Substitutions in a minibinder against a cyclophilin-like protein

A tryptophan lies on a strand of the target, with a tyrosine and a second tryptophan nearby and charged residues and loops around them. This site belongs to a cyclophilin TM1367-like domain-containing protein from Halobacteria, and a 64-residue minibinder faces it with two helices.

Target sequence: MSEADFVVTVDGTDIEATWVDESPETRSAIAEALPVEGEATRWGDELYFRIPVDTPAEANARAEVEPGTVAYWPQGNALCLFWGPTPASTGSEPRAASPVNVVARLDDIAPLSGLPDGGGATVRIVDC

Starting binder: SKEERERIHRLYLEGVRELRKMILDANDRGDKEAKREAQKMLSMLVSLYKIIMAILEAEEEAEQ

Structure prediction before any mutation:
């Protein structure tokens, strides 16, 4: 039996993910909107694309996140995948352009670390 | 100065947020040329910010 809460597919490679409690309103809204899919844009070690969710920054919103973070960027109504530094980073830490609502963790970032330079990726997220 | 660096950092992040929104909007409507132009502008903004911050750091070192 899978223990994952949902699956993120990046250019055909599946990554299991588990919800976290940091952003309960946004987590619920995203769960209700699944499945979501888009052509994600790359920004350093971040992929992001717009989803049909509109929630404000929550109390625990933060810009510095951990590798493997799935988050929601309220400014752009975007789902974000982080696995390493972005142009907003001050060092090696993943960092969003502005505070994001953290909603989940990816079980494995190796498929993201292996993505070729440049270009975007097709990202799809479905319930388990 | 510290105050000057903080102000420049805030302006930089405001520009980053606006350009990322422009990229999302262009992406949603399939406008590849507008997307490419906005991505180029964002890359230039990042480069300019790094140059400005390096200049301010050098000026602070010279004042010691």
């Amino acid at each position: 039996m899978s223990e994952a809460d949902f699956v993120v597919t990046v250019d055909g490679t599946d990554i299991e993910a588990t919800w976290v409690d940091e952003s309960p309103e946004t987590r619920s809204a995203i769960a209700e909107a699944l499945p979501v899919e888009g052509e994600a844009t790359r920004w350093g070690d971040e992929l992001y694309f717009r989803i049909p969710v509109d929630t404000p920054a929550e109390a625990n919103a933060r810009a510095e996140v951990e590798p493997g973070t799935v988050a929601y960027w309220p400014q752009g109504n975007a789902l974000c995948l982080f696995w390493g530094p972005t142009p907003a980073s001050t060092g090696s830490e993943p960092r969003a352009a502005s505070p994001v609502n953290v909603v989940a963790r990816l079980d494995d970032i190796a498929p993201l670390s292996g993505l070729p330079d440049g270009g975007g990726a097709t990202v799809r997220i479905v319930d388990c | 100065s510290k105050e000057e660096r903080e102000r420049i950092h805030r302006l930089y992040l405001e520009g980053v947020r606006e350009l990322r929104k422009m990229i999302l909007d262009a992406n949603d409507r399939g406008d590849k040329e507008a997307k490419r132009e906005a991505q180029k502008m964002l890359s230039m903004l990042v480069s300019l910010y790094k140059i400005i911050m390096a200049i301010l750091e050098a000026e602070e070192e010279a004042e010691q």

Every structure and outcome described here is computed, and none comes from measurement. Each design is made from the incumbent, the best design so far, and compared with it.

1. V46→A shortens a binder valine on helix 2 that rests against target P87. The predicted effect on binding is negligible, and the starting design remains the incumbent. Alanine makes no steady contact, which suggests that the valine's contact contributes little.

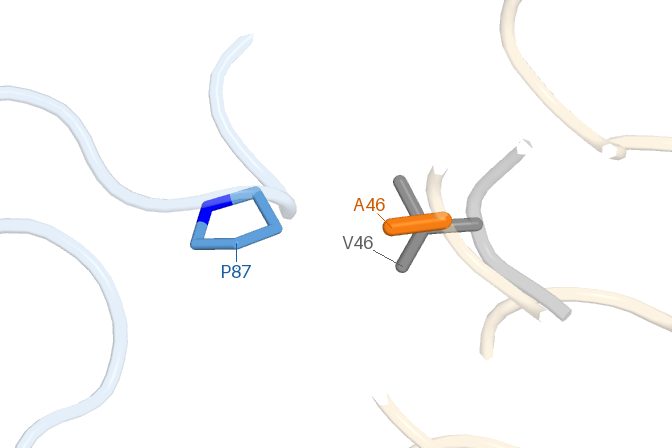
V46→A beside target P87, with the old side chain gray, the new one orange and the target blue. Dashes in these pictures mark polar contacts in a single prediction; the description keeps to bonds found in a majority of the models.

2. L42→W enlarges a binder leucine on helix 2 that touches target W43. The variant is predicted to bind less tightly than the incumbent and is dropped. Tryptophan reaches target W43 and P87, while helix 1 gains some contacts and loses others, and binder K35 loses its hydrogen bond to target T41. The bulky ring may shift how the binder sits.

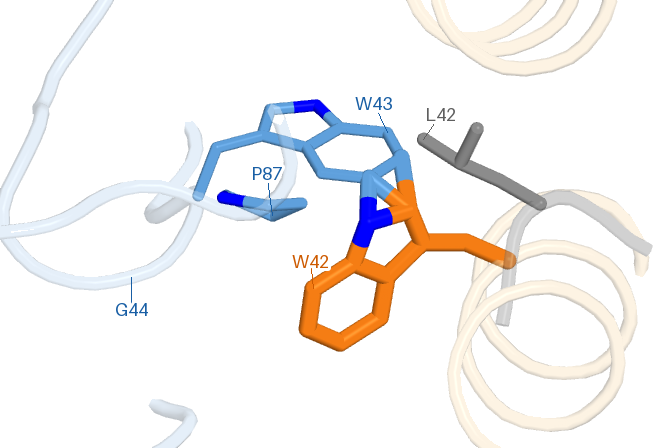
L42→W with target W43, G44 and P87.

3. D25→Y/D28→Q replaces two aspartates on binder helix 1, both salt-bridged to target R50. With these installed, the binder is expected to be inferior, and neither is kept. Tyrosine finds no steady partner, and glutamine only grazes the arginine. Leaving that positive charge unpaired is a plausible cause, though the substitutions cannot be judged separately.

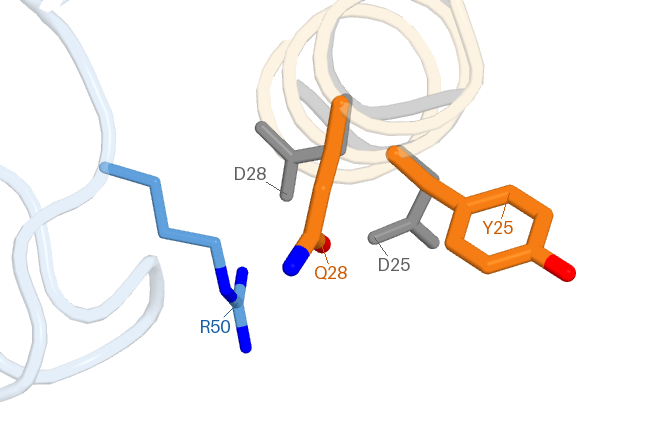
D25→Y/D28→Q with target R50.

4. R20→W/D28→W removes two binder charges. Binder R20 lies against target W43, Y48, W73 and A97 and pairs with E46, while binder D28 pairs with target R50. Against the incumbent, the variant loses heavily on predicted affinity. The tryptophans keep most of the old neighbors but cannot form salt bridges. Rigid bulk, lost charge or both could be responsible, at either position.

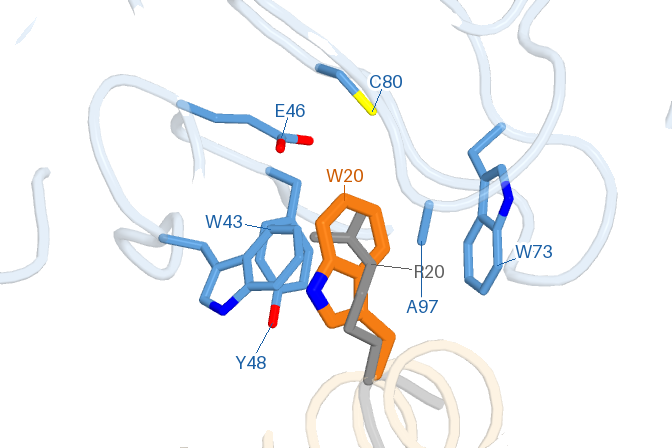
R20→W among target W43, E46, Y48, W73, C80 and A97.

5. I55→R puts a charge on binder helix 2, where isoleucine has no steady target contact. The computed effect is essentially nil, and the incumbent stays. Arginine finds no partner either, as expected away from the interface.

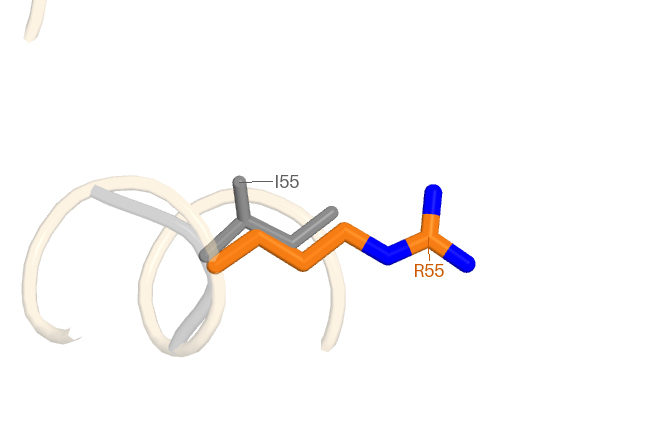
I55→R, with no target residue near enough to draw.

6. H9→Y/D28→S replaces a histidine on binder helix 1 that has no steady contact, along with an aspartate paired with target R50. The variant is predicted to bind more tightly and becomes the incumbent. Tyrosine hydrogen-bonds to the backbone of target A88 and leans on T90, while serine only brushes target R50. Binder R17 gains a hydrogen bond to the backbone of target A97, and binder K35 loses its bond to target T41. The new loop contacts may help, but neither substitution can be credited alone.

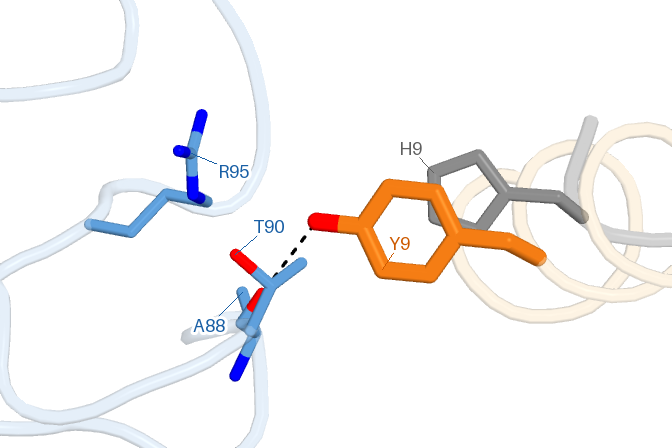
H9→Y with target A88, T90 and R95.

7. R17→V replaces an arginine on binder helix 1 that touches target W73, A97 and S98 and hydrogen-bonds to the A97 backbone. With valine installed, the binder is predicted to be superior, and the substitution is carried forward. Valine nestles against target W73, Q75 and A97, while binder K21 leaves target W73. A compact nonpolar group may suit this patch better than a flexible, charged one that is costly to take out of water.

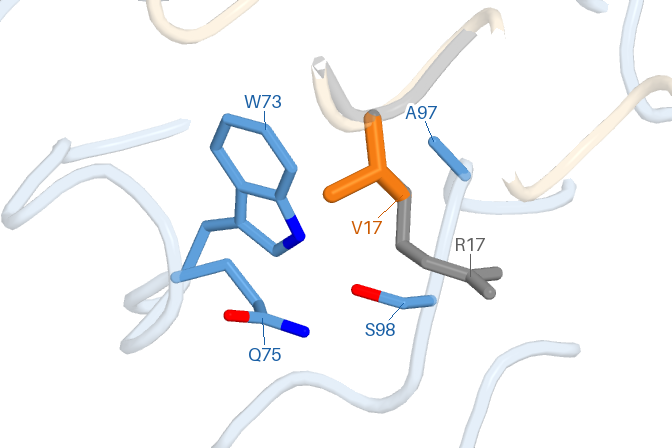
R17→V with target W73, Q75, A97 and S98.

8. Y9→Q exchanges the binder tyrosine that bonds to target A88 and touches T90. The variant ties on predicted affinity, so tyrosine stays. Glutamine scarcely reaches target T90. The tyrosine's contacts therefore seem dispensable, a reason for caution in using them to explain design 6.

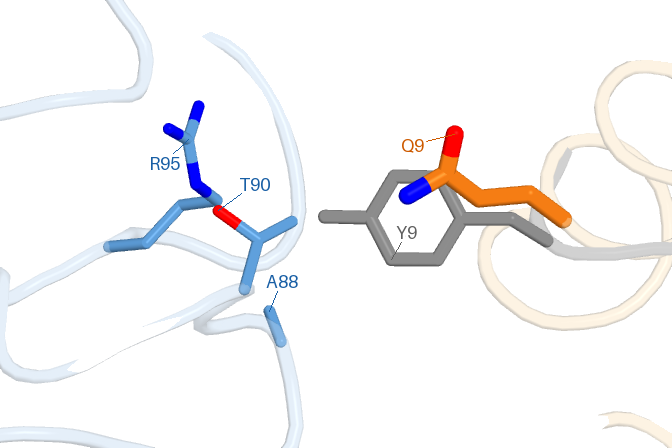
Y9→Q with target A88, T90 and R95.

9. M41→Q/K50→R alters two residues of binder helix 2, neither in steady contact with the target. No appreciable effect is predicted, and neither substitution is kept. Glutamine makes no steady contact and the new arginine merely skims target P87, so both positions appear peripheral.

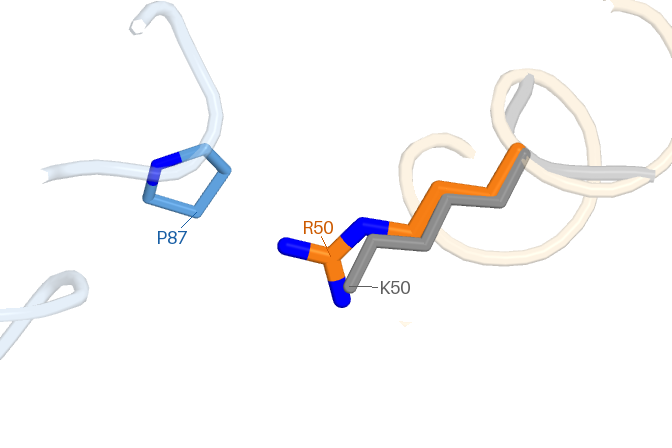
Binder K50→R beside target P87.

10. Y12→F removes the hydroxyl from a tyrosine on binder helix 1 that lies against target P87 and hydrogen-bonds to its backbone. The variant is modelled to bind about as tightly as the incumbent, which stays. Phenylalanine keeps the ring contact without the bond. That bond probably adds little, since water can satisfy the same groups.

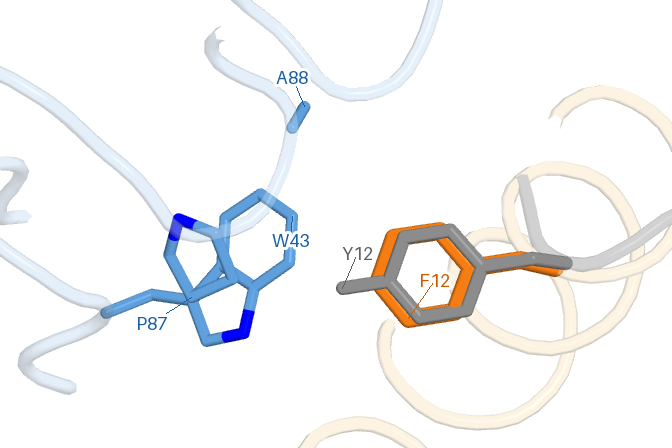
Y12→F with target W43, P87 and A88.

11. R20→M replaces the binder arginine that touches target W43, Y48, W73 and A97 and pairs with E46. With methionine installed, the binder is expected to be equivalent, and arginine is retained. Methionine touches the same aromatic rings without a salt bridge. Read alongside design 4, this suggests that a slender, flexible chain matters more here than charge.

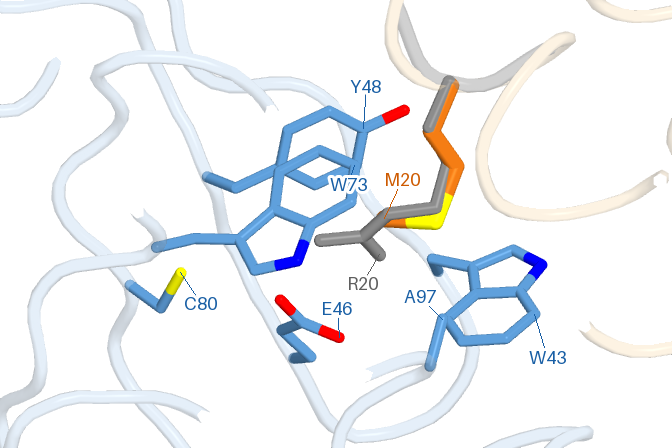
R20→M among target W43, E46, Y48, W73, C80 and A97.

12. L24→W enlarges a leucine on binder helix 1 that sits among target Y48, F49, R50, W73, G76 and A78. Against the incumbent, the variant loses badly on predicted affinity. Tryptophan touches only target R50, and binder I23, D25 and N27 lose their respective interactions with target T41, R50 and E39. The ring seems too large for the pocket and probably pushes this stretch of helix away.

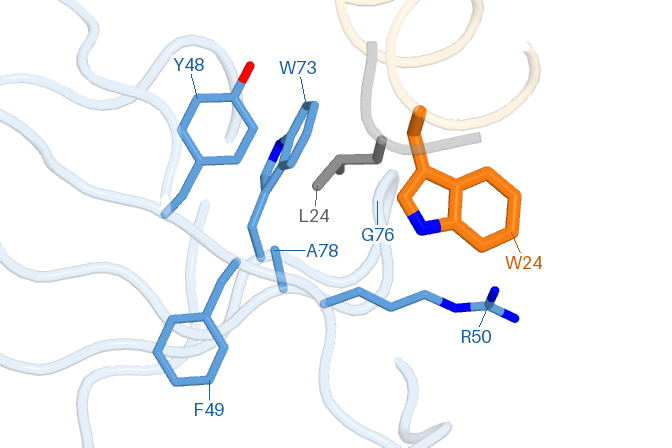
L24→W with target Y48, F49, R50, W73, G76 and A78.

13. V17→G removes the binder side chain that meets target W73, Q75 and A97. The predicted effect is strongly unfavorable, so valine stays. Glycine hardly touches target W73, and binder Y9, L13 and L24 also lose contacts. Lost nonpolar packing and glycine's tendency to loosen helices are both plausible causes.

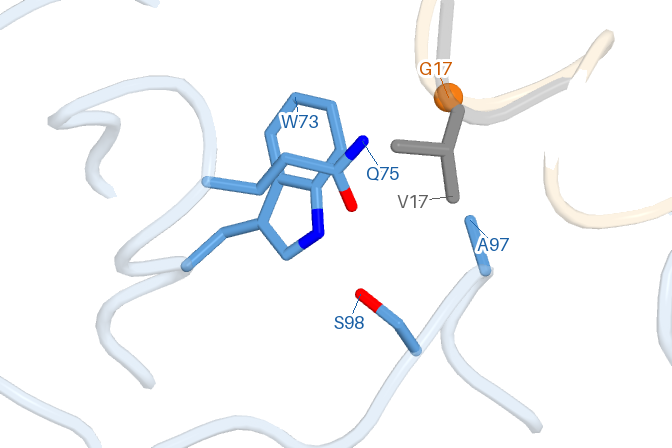
V17→G with target W73, Q75, A97 and S98.

14. V16→A trims a valine on binder helix 1 that rests on target W43. The variant is predicted to bind about as tightly as the incumbent and is not adopted. Alanine still reaches the ring, which may be enough, although binder L24 loses touch with target A78.

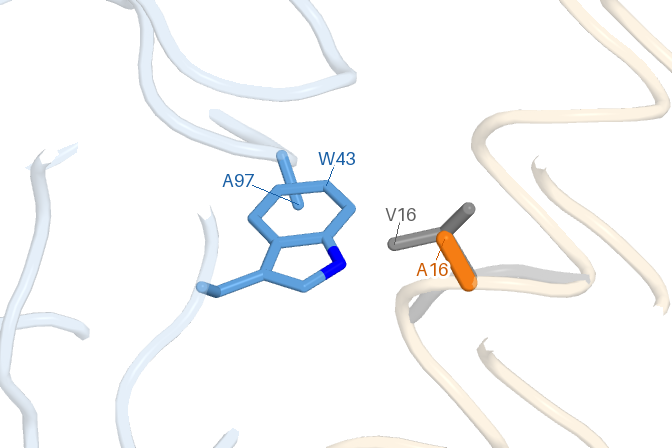
V16→A with target W43 and A97.

15. L24→A/K35→R shrinks the binder leucine in the pocket by target Y48 and W73, and replaces a helix 2 lysine that grazes target T41. With both installed, the binder is predicted to be far inferior, and the incumbent stands. Alanine reaches only target Y48, and arginine has no steady partner. New contacts from binder N27 to target T41 and binder S28 to target R50 do not appear to compensate. An underfilled pocket is the likeliest cause, though K35→R may contribute.

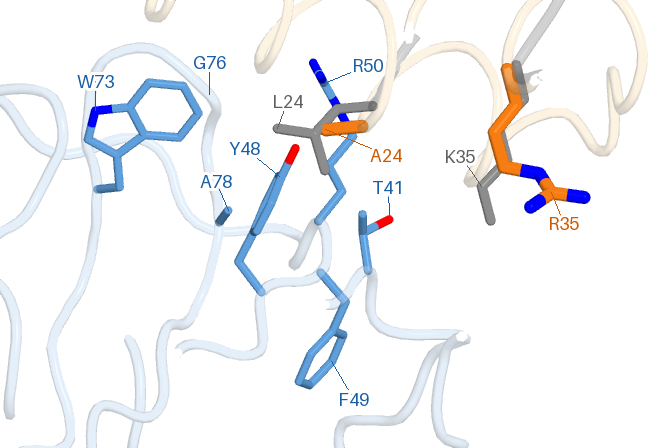
L24→A/K35→R with target T41, Y48, F49, R50, W73, G76 and A78.

16. Y9→E/V46→I changes the binder tyrosine beside target A88 and T90 and the binder valine on target P87. Against the incumbent, the variant loses by a wide margin on predicted affinity. Glutamate makes no steady contact, while isoleucine touches target W43 and P87. Binder Y12, L13 and V17 lose interactions with target P87, A88 and A97, respectively, though binder K35 regains target T41. Since glutamine at binder position 9 and alanine at 46 are tolerated, the new negative charge or added bulk may be responsible, but the pair cannot separate them.

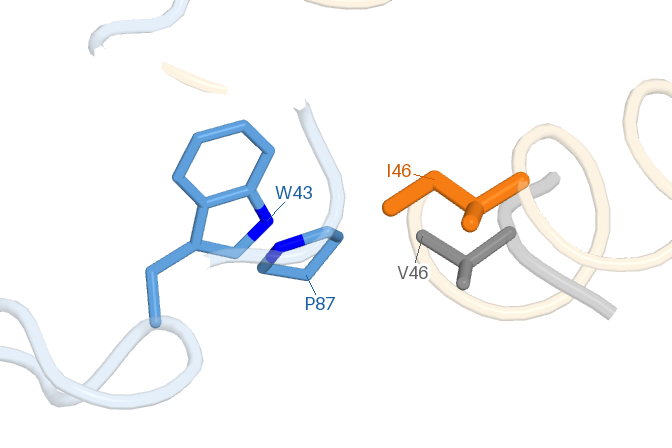
V46→I with target W43 and P87.

The best overall is design 7, which carries H9→Y/R17→V/D28→S. It is predicted to bind far better than the start, and its interface is modelled with confidence.

Final binder: SKEERERIYRLYLEGVVELRKMILDANSRGDKEAKREAQKMLSMLVSLYKIIMAILEAEEEAEQ

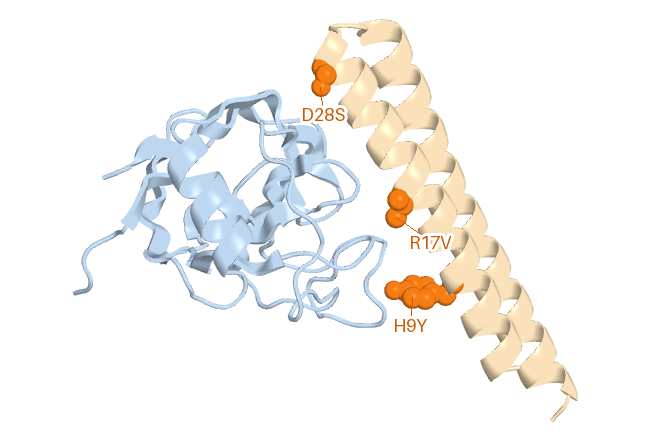
The final complex, with the target pale blue, the binder pale orange and side chains that differ from the start as orange spheres.

The predictions favor an interface carried mainly by binder helix 1. Position 24 wants a leucine-sized nonpolar group in the pocket by target Y48 and W73, and binder position 17 a compact one such as valine. Binder position 20 accepts a long, flexible chain, arginine or methionine, across the target's aromatic rings. Keeping an acid near target R50, as binder D25 provides, looks prudent.

Other binder positions allow more freedom: tyrosine or glutamine at 9, tyrosine or phenylalanine at 12, and valine or alanine at 16 and 46. The predictions disfavor tryptophan at 24 or 42 and glycine at 17. With less certainty, because they appear only in paired substitutions, they also argue against alanine at 24, tryptophan at 20 and 28 together, and glutamate at 9 combined with isoleucine at 46.